Scientist: Which surface does this nanobody cover on its target, the signal recognition particle 19 kDa protein from a Candidatus Bathyarchaeota archaeon?

The target sequence is MRSLCKVFTVKLPGKAIVWLVYLDANLPRRLGRKVPKSLAIEAPTLSELTEACKRLKLEFQLREDARYPRIWWGRRGYIIVDKFASKSKLLKTLALEIRRLRNEKAEYGRR

The starting nanobody is EVQLVESGGGVVQPGGSLRLSCVASRIISKDGLNAWYRQTPGNQRDWLATIMNGLGDDYADSVKGRFTVSRDNAKNTVYLQMNSLRPEDTALYYCRDFSNNYWGQGTLVTVSS

Predicted starting complex, target first:
């Protein structure tokens, strides 16, 4: 029987699994954040994550209702993307793109 | 009409070197990502190396220290320098330009005594 930890580590050849939790600035690393807090996103959404993928021209699959094992009461969902870098740099790239999206919306909203 | 053309593949002995080229028909963005992959029969494409804007170049563990990726924007060309080649490096090699989201047909590298 697989534990909850083993379920989210299932290997997909040529793919990377990106949980929304990995990018969440309001979570400590022990609860799932996998990028530095300085790059993490306050209250990230799956919509922002998928839009970042579209802007980077990444193919992805969305899993909206999945619960991250350590915080199953919290933010849901992950994507499966084609691998294009080490996991660490892949996650940082997505976080930076979400920040870029937010900066663009902030500029448009002031006008 | 966007095309990527890989070249530079061939037959080489173990320990040898090859330099692969990937020429794009459109301008390669200096802010974009460019990557190399390889594929053996019956397997999915394996990521090898990526030119990362602002995060430094990145390499799969299997090629780190042996392969070097680079880009010459004036020539719209991405390179993969492959040193210390091994029989397990035998594969069809592809480049990818994320700005154009395009794949070439690949160039075959065979490492054999």
């Amino acid at each position: 029987m697989r534990s909850l930890c083993k379920v989210f580590t299932v290997k997909l050849p040529g793919k990377a699994i990106v949980w929304l939790v990995y990018l969440d600035a309001n979570l400590p690393r022990r609860l799932g954040r996998k990028v530095p807090k300085s790059l993490a996103i306050e209250a990230p959404t799956l919509s922002e994550l998928t839009e970042a993928c579209k802007r980077l021209k990444l193919e992805f699959q969305l899993r909206e209702d999945a619960r991250y094992p350590r915080i199953w009461w919290g933010r849901r969902g992950y994507i499966i993307v084609d691998k294009f870098a080490s996991k660490s740099k892949l996650l940082k790239t997505l976080a930076l793109e979400i920040r870029r999206l937010r900066n663009e919306k902030a500029e448009y909203g002031r006008r | 009409e966007v095309q990527l053309v890989e070249s530079g593949g061939g037959v080489v002995q173990p320990g040898g070197s090859l330099r692969l080229s990937c020429v794009a028909s459109r301008i390669i963005s200096k802010d974009g990502l460019n990557a190399w992959y390889r594929q053996t029969p019956g397997n999915q494409r394996d990521w090898l190396a990526t030119i990362m804007n602002g995060l430094g170049d990145d390499y799969a563990d299997s090629v780190k220290g042996r392969f070097t990726v680079s880009r010459d924007n004036a020539k719209n060309t991405v390179y993969l320098q492959m040193n210390s080649l091994r029989p397990e490096d035998t594969a069809l090699y592809y480049c990818r330009d994320f700005s154009n989201n395009y794949w070439g047909q690949g160039t075959l590298v065979t490492v054999s005594s």

Colleague: It covers a lysine-rich patch: the loop around Lys57 and Leu58, the loop from Lys83 to Ser86, and a helix bearing Lys89, Lys92, Thr93 and Leu96. Numbering is sequential along each chain, not an antibody scheme. All structures and changes in binding here are predictions, not measurements.

Scientist: The first mutant changes the binder's CDR3 with Phe98→Asp and Ser99→Asp. What happens?

Colleague: The pair is predicted to be severely damaging. Phe98 originally rests against the target's Leu58 and Phe84, while the backbone of Ser99 hydrogen-bonds to target Lys57. The mutant has no reliable pose. A carboxylate probably suits that hydrophobic spot poorly, despite the lysine nearby.

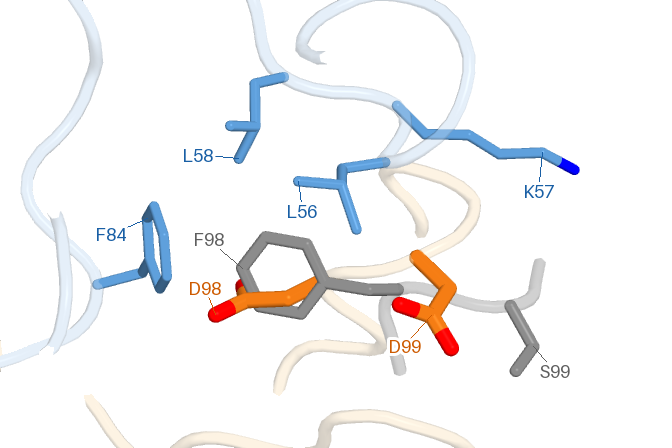
Phe98→Asp and Ser99→Asp are overlaid on the earlier pose near Lys57, Leu58 and Phe84, with old side chains gray, new ones orange and target residues blue. Dashes in these pictures mark polar contacts in a single prediction; some don't hold up in repeat predictions, and the text doesn't count them.

Scientist: What about Gly56→Leu with Asp58→Tyr, in CDR2?

Colleague: The predicted effect is strongly negative. Gly56 only grazes the target's Lys89, but Asp58 lies against that lysine and hydrogen-bonds to the side chain and backbone of target Ser86. The mutant cannot be placed with confidence. Lost hydrogen bonds or added bulk could be responsible.

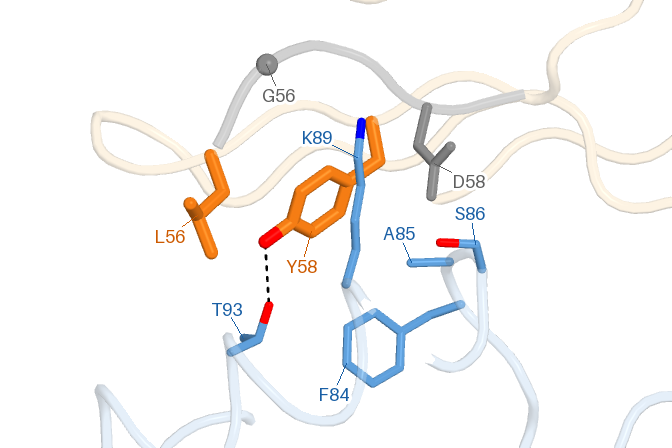
Gly56→Leu and Asp58→Tyr are shown with target Ser86 and Lys89.

Scientist: And Met52→Asp in CDR2 with Phe98→Gln?

Colleague: They are predicted to impair binding greatly. Met52 normally leans on the target's Ala85 and Lys89, and Phe98 on Leu58 and Phe84. No dependable pose emerges, plausibly because two hydrophobic contacts turn polar at once.

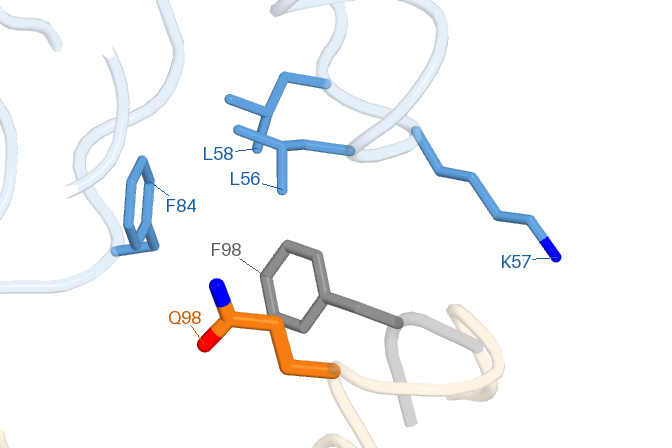
Phe98→Gln is shown with target Leu58 and Phe84.

Scientist: How does Asp57→Met in CDR2 fare with Phe98→Thr?

Colleague: This too is predicted to be very damaging, and the binder's placement becomes uncertain. Asp57 bonds to the target's Lys89 through its backbone, which methionine could also do, though without the complementary charge. Threonine is probably too small to replace the ring at 98.

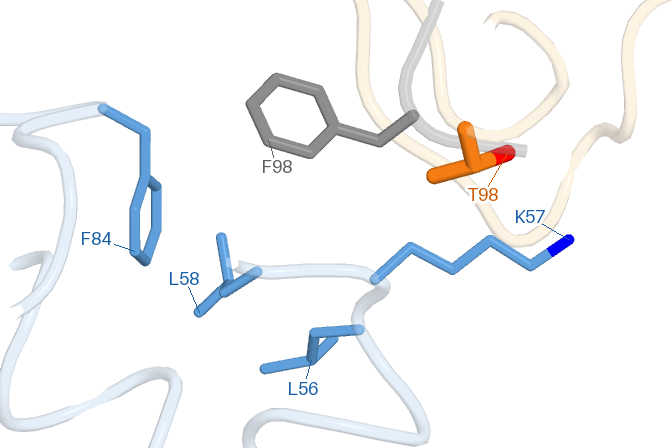
Phe98→Thr is overlaid on the earlier pose beside target Leu58 and Phe84.

Scientist: Suppose we take Asp58→Glu and, in CDR3, Arg96→Glu?

Colleague: The predicted effect is heavily negative, with no trustworthy pose. Glutamate keeps the charge at 58, but its extra length may spoil the hydrogen bonds to target Ser86. It also cannot stand in for Arg96 as a hydrogen-bond donor to the backbone of target Lys57.

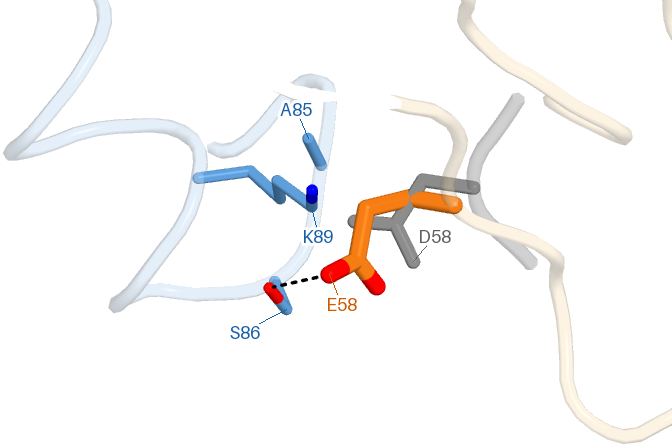
Asp58→Glu is shown with target Ala85, Ser86 and Lys89.

Scientist: What comes of Thr50→Met and Gly56→Asp, both in CDR2?

Colleague: They are predicted to impair binding. Thr50 hydrogen-bonds to the backbone of target Phe84, whereas methionine packs against Ala85 and Lys89. Asp56 still only brushes Lys89, and the binder's Leu55 and Asp57 lose their backbone bonds to it. A new salt bridge from binder Asp31 to target Arg100 apparently fails to compensate, and Asp31 also nears the like-charged target Glu97.

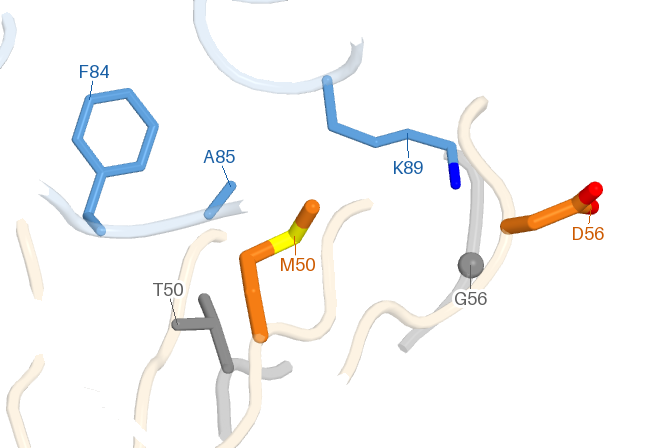
Thr50→Met and Gly56→Asp are shown with target Phe84, Ala85 and Lys89.

Scientist: And Leu55→Arg in CDR2 with Phe98→Ser?

Colleague: That combination is predicted to be highly damaging. Leu55 normally lies along the target helix against Lys92, Thr93 and Leu96. Arginine would bring positive charge among lysines, while serine removes the ring at 98. Either might explain why no credible pose remains.

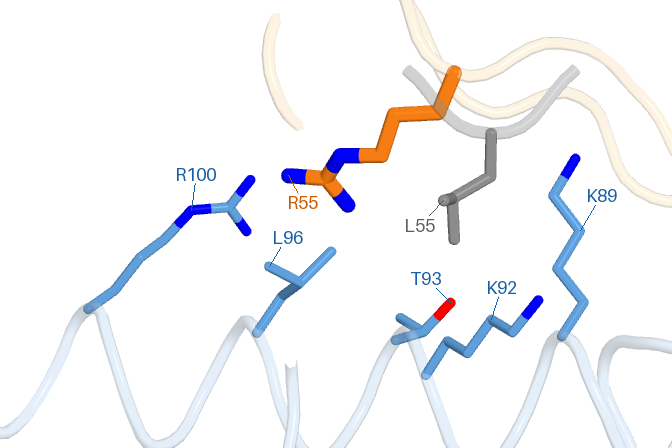
Leu55→Arg is shown with target Lys89, Lys92, Thr93 and Leu96.

Scientist: What does Leu33→Phe in CDR1 do alongside Arg96→Ser?

Colleague: Together they are predicted to impair binding severely, leaving the pose unresolved. Leu33 sits against the target's Phe84, where a larger ring may not fit, and serine is probably too short to make arginine's bond to the backbone of target Lys57.

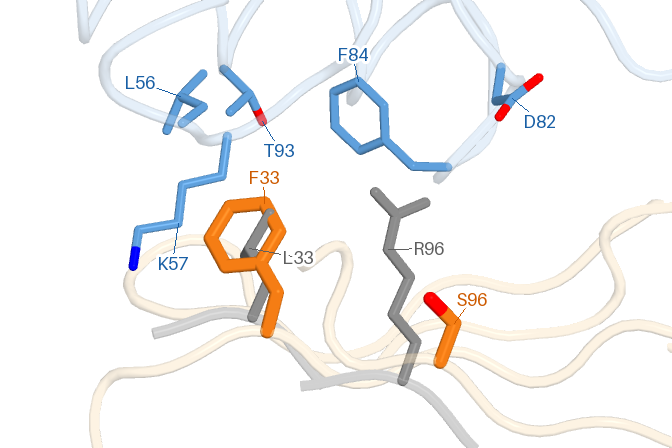
Leu33→Phe and Arg96→Ser are shown with target Lys57 and Phe84.

Scientist: How about Phe98→Leu with Ser99→Asp?

Colleague: The predicted effect is negative. Leu98 keeps the target's Phe84 but loses Leu58, and Asp99 lacks the backbone bond to target Lys57. Still, it fares better than the first mutant, which differs only in having aspartate at 98. That suggests hydrophobic character matters there.

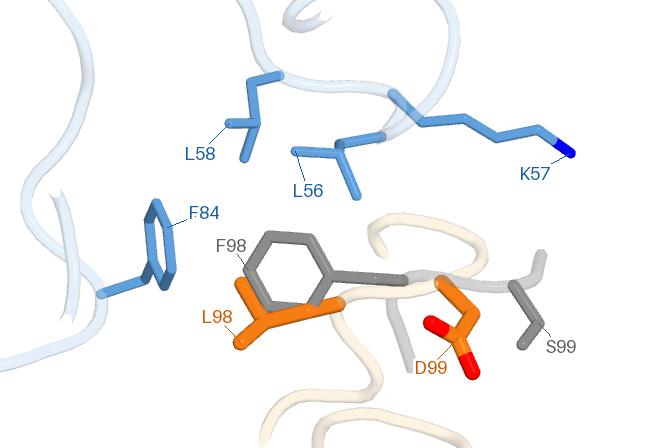
Phe98→Leu and Ser99→Asp are shown with target Lys57, Leu58 and Phe84.

Scientist: And Met52→Leu with Asn101→Gly in CDR3?

Colleague: This mutant is predicted to be advantageous and becomes the working design. Leu52 keeps methionine's contacts with target Ala85 and Lys89 and adds Phe84. Gly101 gives up most of asparagine's contact with target Lys57. Better hydrophobic packing at 52 is a plausible reason, though neither mutation appears alone.

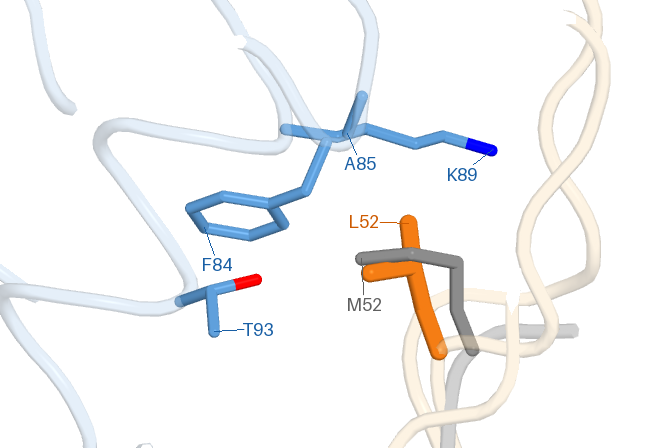
Met52→Leu is shown with target Phe84, Ala85 and Lys89.

Scientist: On that design, what about Asn100→Pro and Gly101→Tyr in CDR3?

Colleague: They are predicted to be damaging. Tyr101 does settle against the target's Lys57, but Pro100 loses asparagine's faint contact with it, and binder Arg96 no longer bonds to its backbone. Proline may constrain the loop unfavorably.

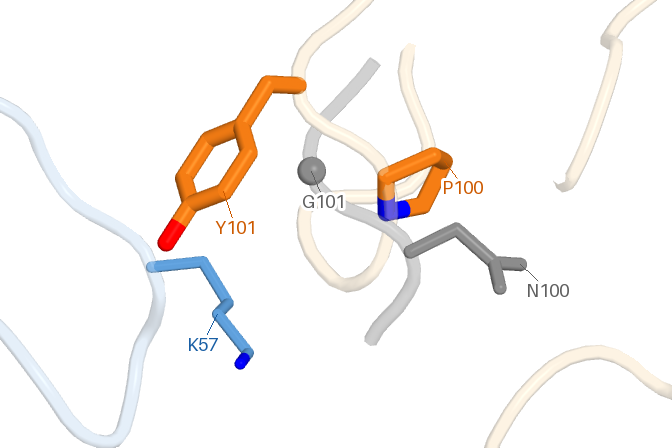
Asn100→Pro and Gly101→Tyr are shown with target Lys57.

Scientist: What follows from Gly54→Leu in CDR2 and Asn100→Thr?

Colleague: The pair is predicted to improve binding, so both enter the working design. Gly54 has no lasting contact, Leu54 just reaches the target's Arg100, and binder Thr100 skims target Lys57 as asparagine does. Such slight contacts do not explain the gain.

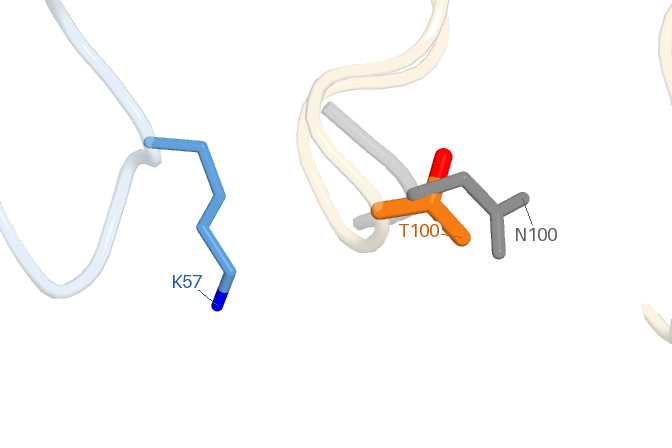
Asn100→Thr is shown with target Lys57.

Scientist: And Leu33→Ile with Leu54→Pro?

Colleague: Here the predicted effect is negative. Ile33 loses leucine's packing against target Phe84 and only brushes Leu56 and Thr93. Pro54 trades a faint contact with target Arg100 for one with Leu96, and binder Leu52 leaves target Ala85. Isoleucine branches closer to the backbone, so shape may matter at 33.

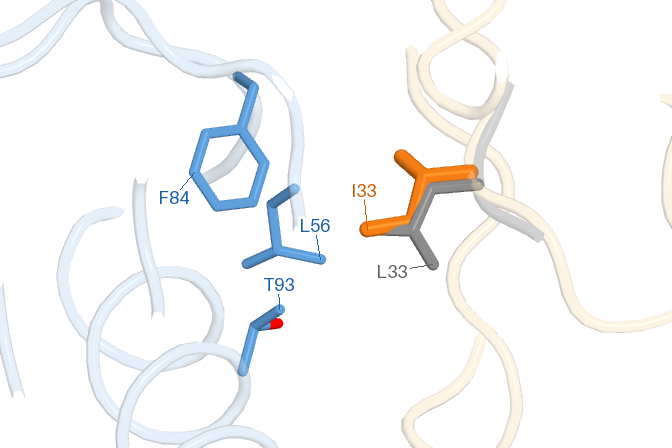
Leu33→Ile is shown with target Leu56, Phe84 and Thr93.

Scientist: What about Asn53→Pro in CDR2 with Gly101→Tyr?

Colleague: They are predicted to be advantageous, and the working design takes both. Tyr101 spreads across the target's Lys57, Leu58 and Glu59, where glycine offers almost nothing. Position 53 makes no steady contact before or after, yet proline may reshape CDR2. The binder's Leu54 now meets target Leu96, Leu55 packs against Lys89, and Gly56 bonds to that lysine through its backbone, although Leu52 loses Ala85 and Leu55 loses Thr93. The same tyrosine accompanies a predicted loss beside Pro100, so its value seems to depend on context.

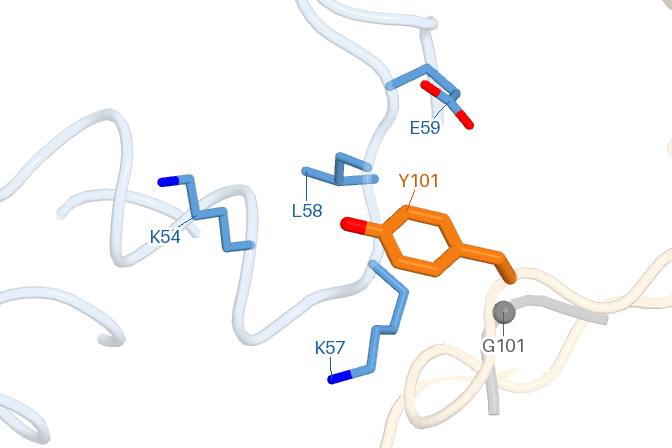
Gly101→Tyr is shown with target Lys57, Leu58 and Glu59.

Scientist: How do Leu55→Tyr and Arg96→Ser fare?

Colleague: They are predicted to impair binding greatly, and the pose shifts. Tyr55 keeps the backbone bond to target Lys89 and the contact with Leu96, and gains Thr93 and a hydrogen bond to Glu97, but stops packing against Lys89 and Lys92. Ser96 loses arginine's bond to target Lys57, and binder Tyr101 leaves that lysine too. One new hydrogen bond seems a poor exchange for disturbing both loops.

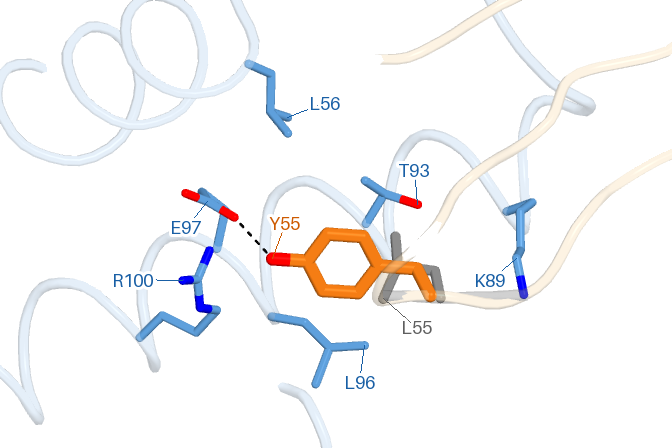
Leu55→Tyr is shown near target Lys89, Thr93, Leu96 and Glu97, with the old binder laid onto the new pose.

Scientist: And Leu55→Ser with Thr100→Glu?

Colleague: This mutant is predicted to be damaging. Ser55 holds on to the target's Lys89 but no longer reaches Lys92 or Leu96, suggesting that the helix needs a larger hydrophobic partner. Glu100, like threonine, hardly touches target Lys57. The binder's Gly56 also loses its bond to Lys89, and Tyr101 its contact with Leu58.

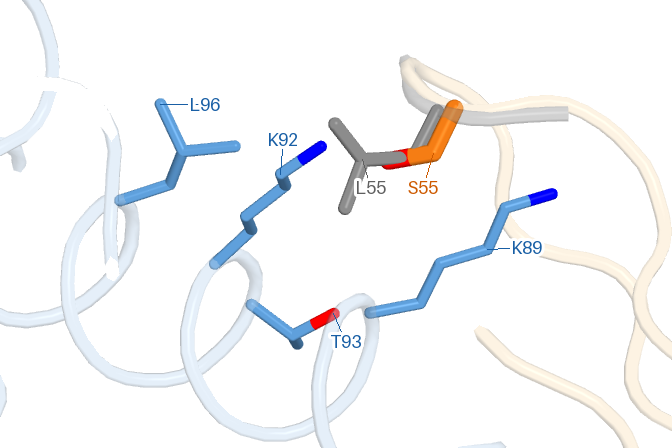
Leu55→Ser is shown with target Lys89, Lys92 and Leu96.

Scientist: What about Leu52→Trp with Thr100→Glu?

Colleague: The predicted effect is strongly negative. Leu52 rests on the target's Lys89, whereas tryptophan lies against Thr93 and Leu96, and Glu100 again stays marginal. Binder Leu54 loses Leu96, while Leu55 loses its packing on Lys89 and Gly56 its bond there. The large ring probably crowds out its CDR2 neighbors.

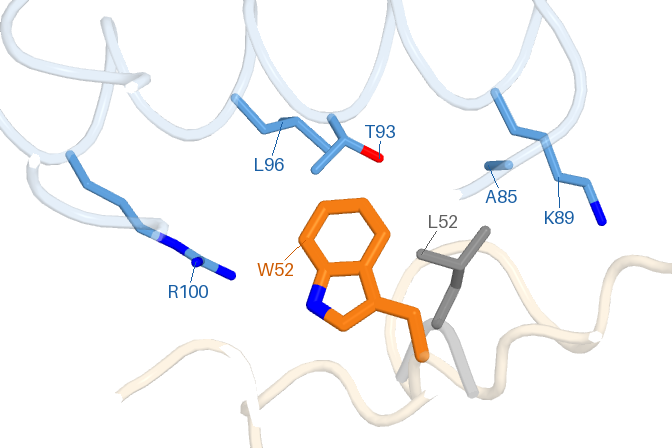
Leu52→Trp is shown with target Lys89, Thr93 and Leu96.

Scientist: Which design comes out best overall?

Colleague: The working design with Met52→Leu, Asn53→Pro, Gly54→Leu, Asn100→Thr and tyrosine in place of the original Asn101. It is predicted to bind far better than the start, with a confidently modelled interface.

Its sequence is EVQLVESGGGVVQPGGSLRLSCVASRIISKDGLNAWYRQTPGNQRDWLATILPLLGDDYADSVKGRFTVSRDNAKNTVYLQMNSLRPEDTALYYCRDFSTYYWGQGTLVTVSS

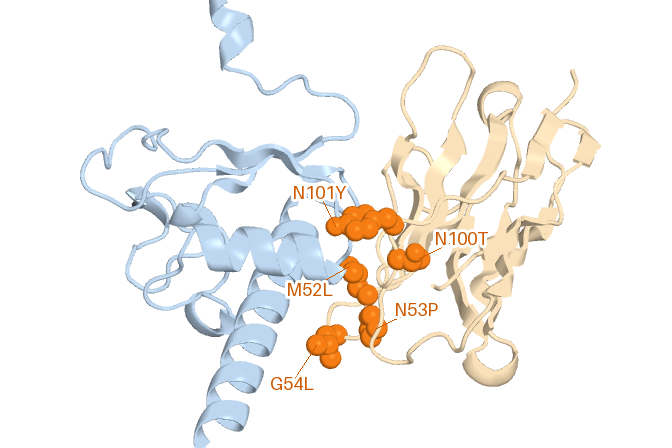
The whole final complex shows the target in pale blue and the binder in pale orange, with side chains that differ from the start as orange spheres.

Scientist: So what does this target want from a binder?

Colleague: The predictions favor hydrophobic packing framed by hydrogen bonds, though paired mutations leave most individual contributions uncertain. The target's Phe84 is met by binder Leu33, Phe98 and the framework's Trp47, while Tyr37, Trp47 and Thr50 bond to the backbone of target Lys83 and Phe84. The short, acidic Asp58 on the binder suits target Ser86.

Along the target helix, the predictions favor leucines at binder positions 52, 54 and 55, with Pro53 between them and the backbone of 55 to 57 bonding to Lys89. At the target's Lys57 loop, they favor the long donor Arg96 and a tyrosine ring at 101.

They disfavor small or polar replacements at binder positions 55 and 98, great bulk at 52, proline at 100, and giving up the hydrogen bonds of Thr50, Asp58 or Arg96. Despite the target's many lysines, every mutant that introduces an acidic residue is predicted to bind less well, so charge alone looks a poor guide.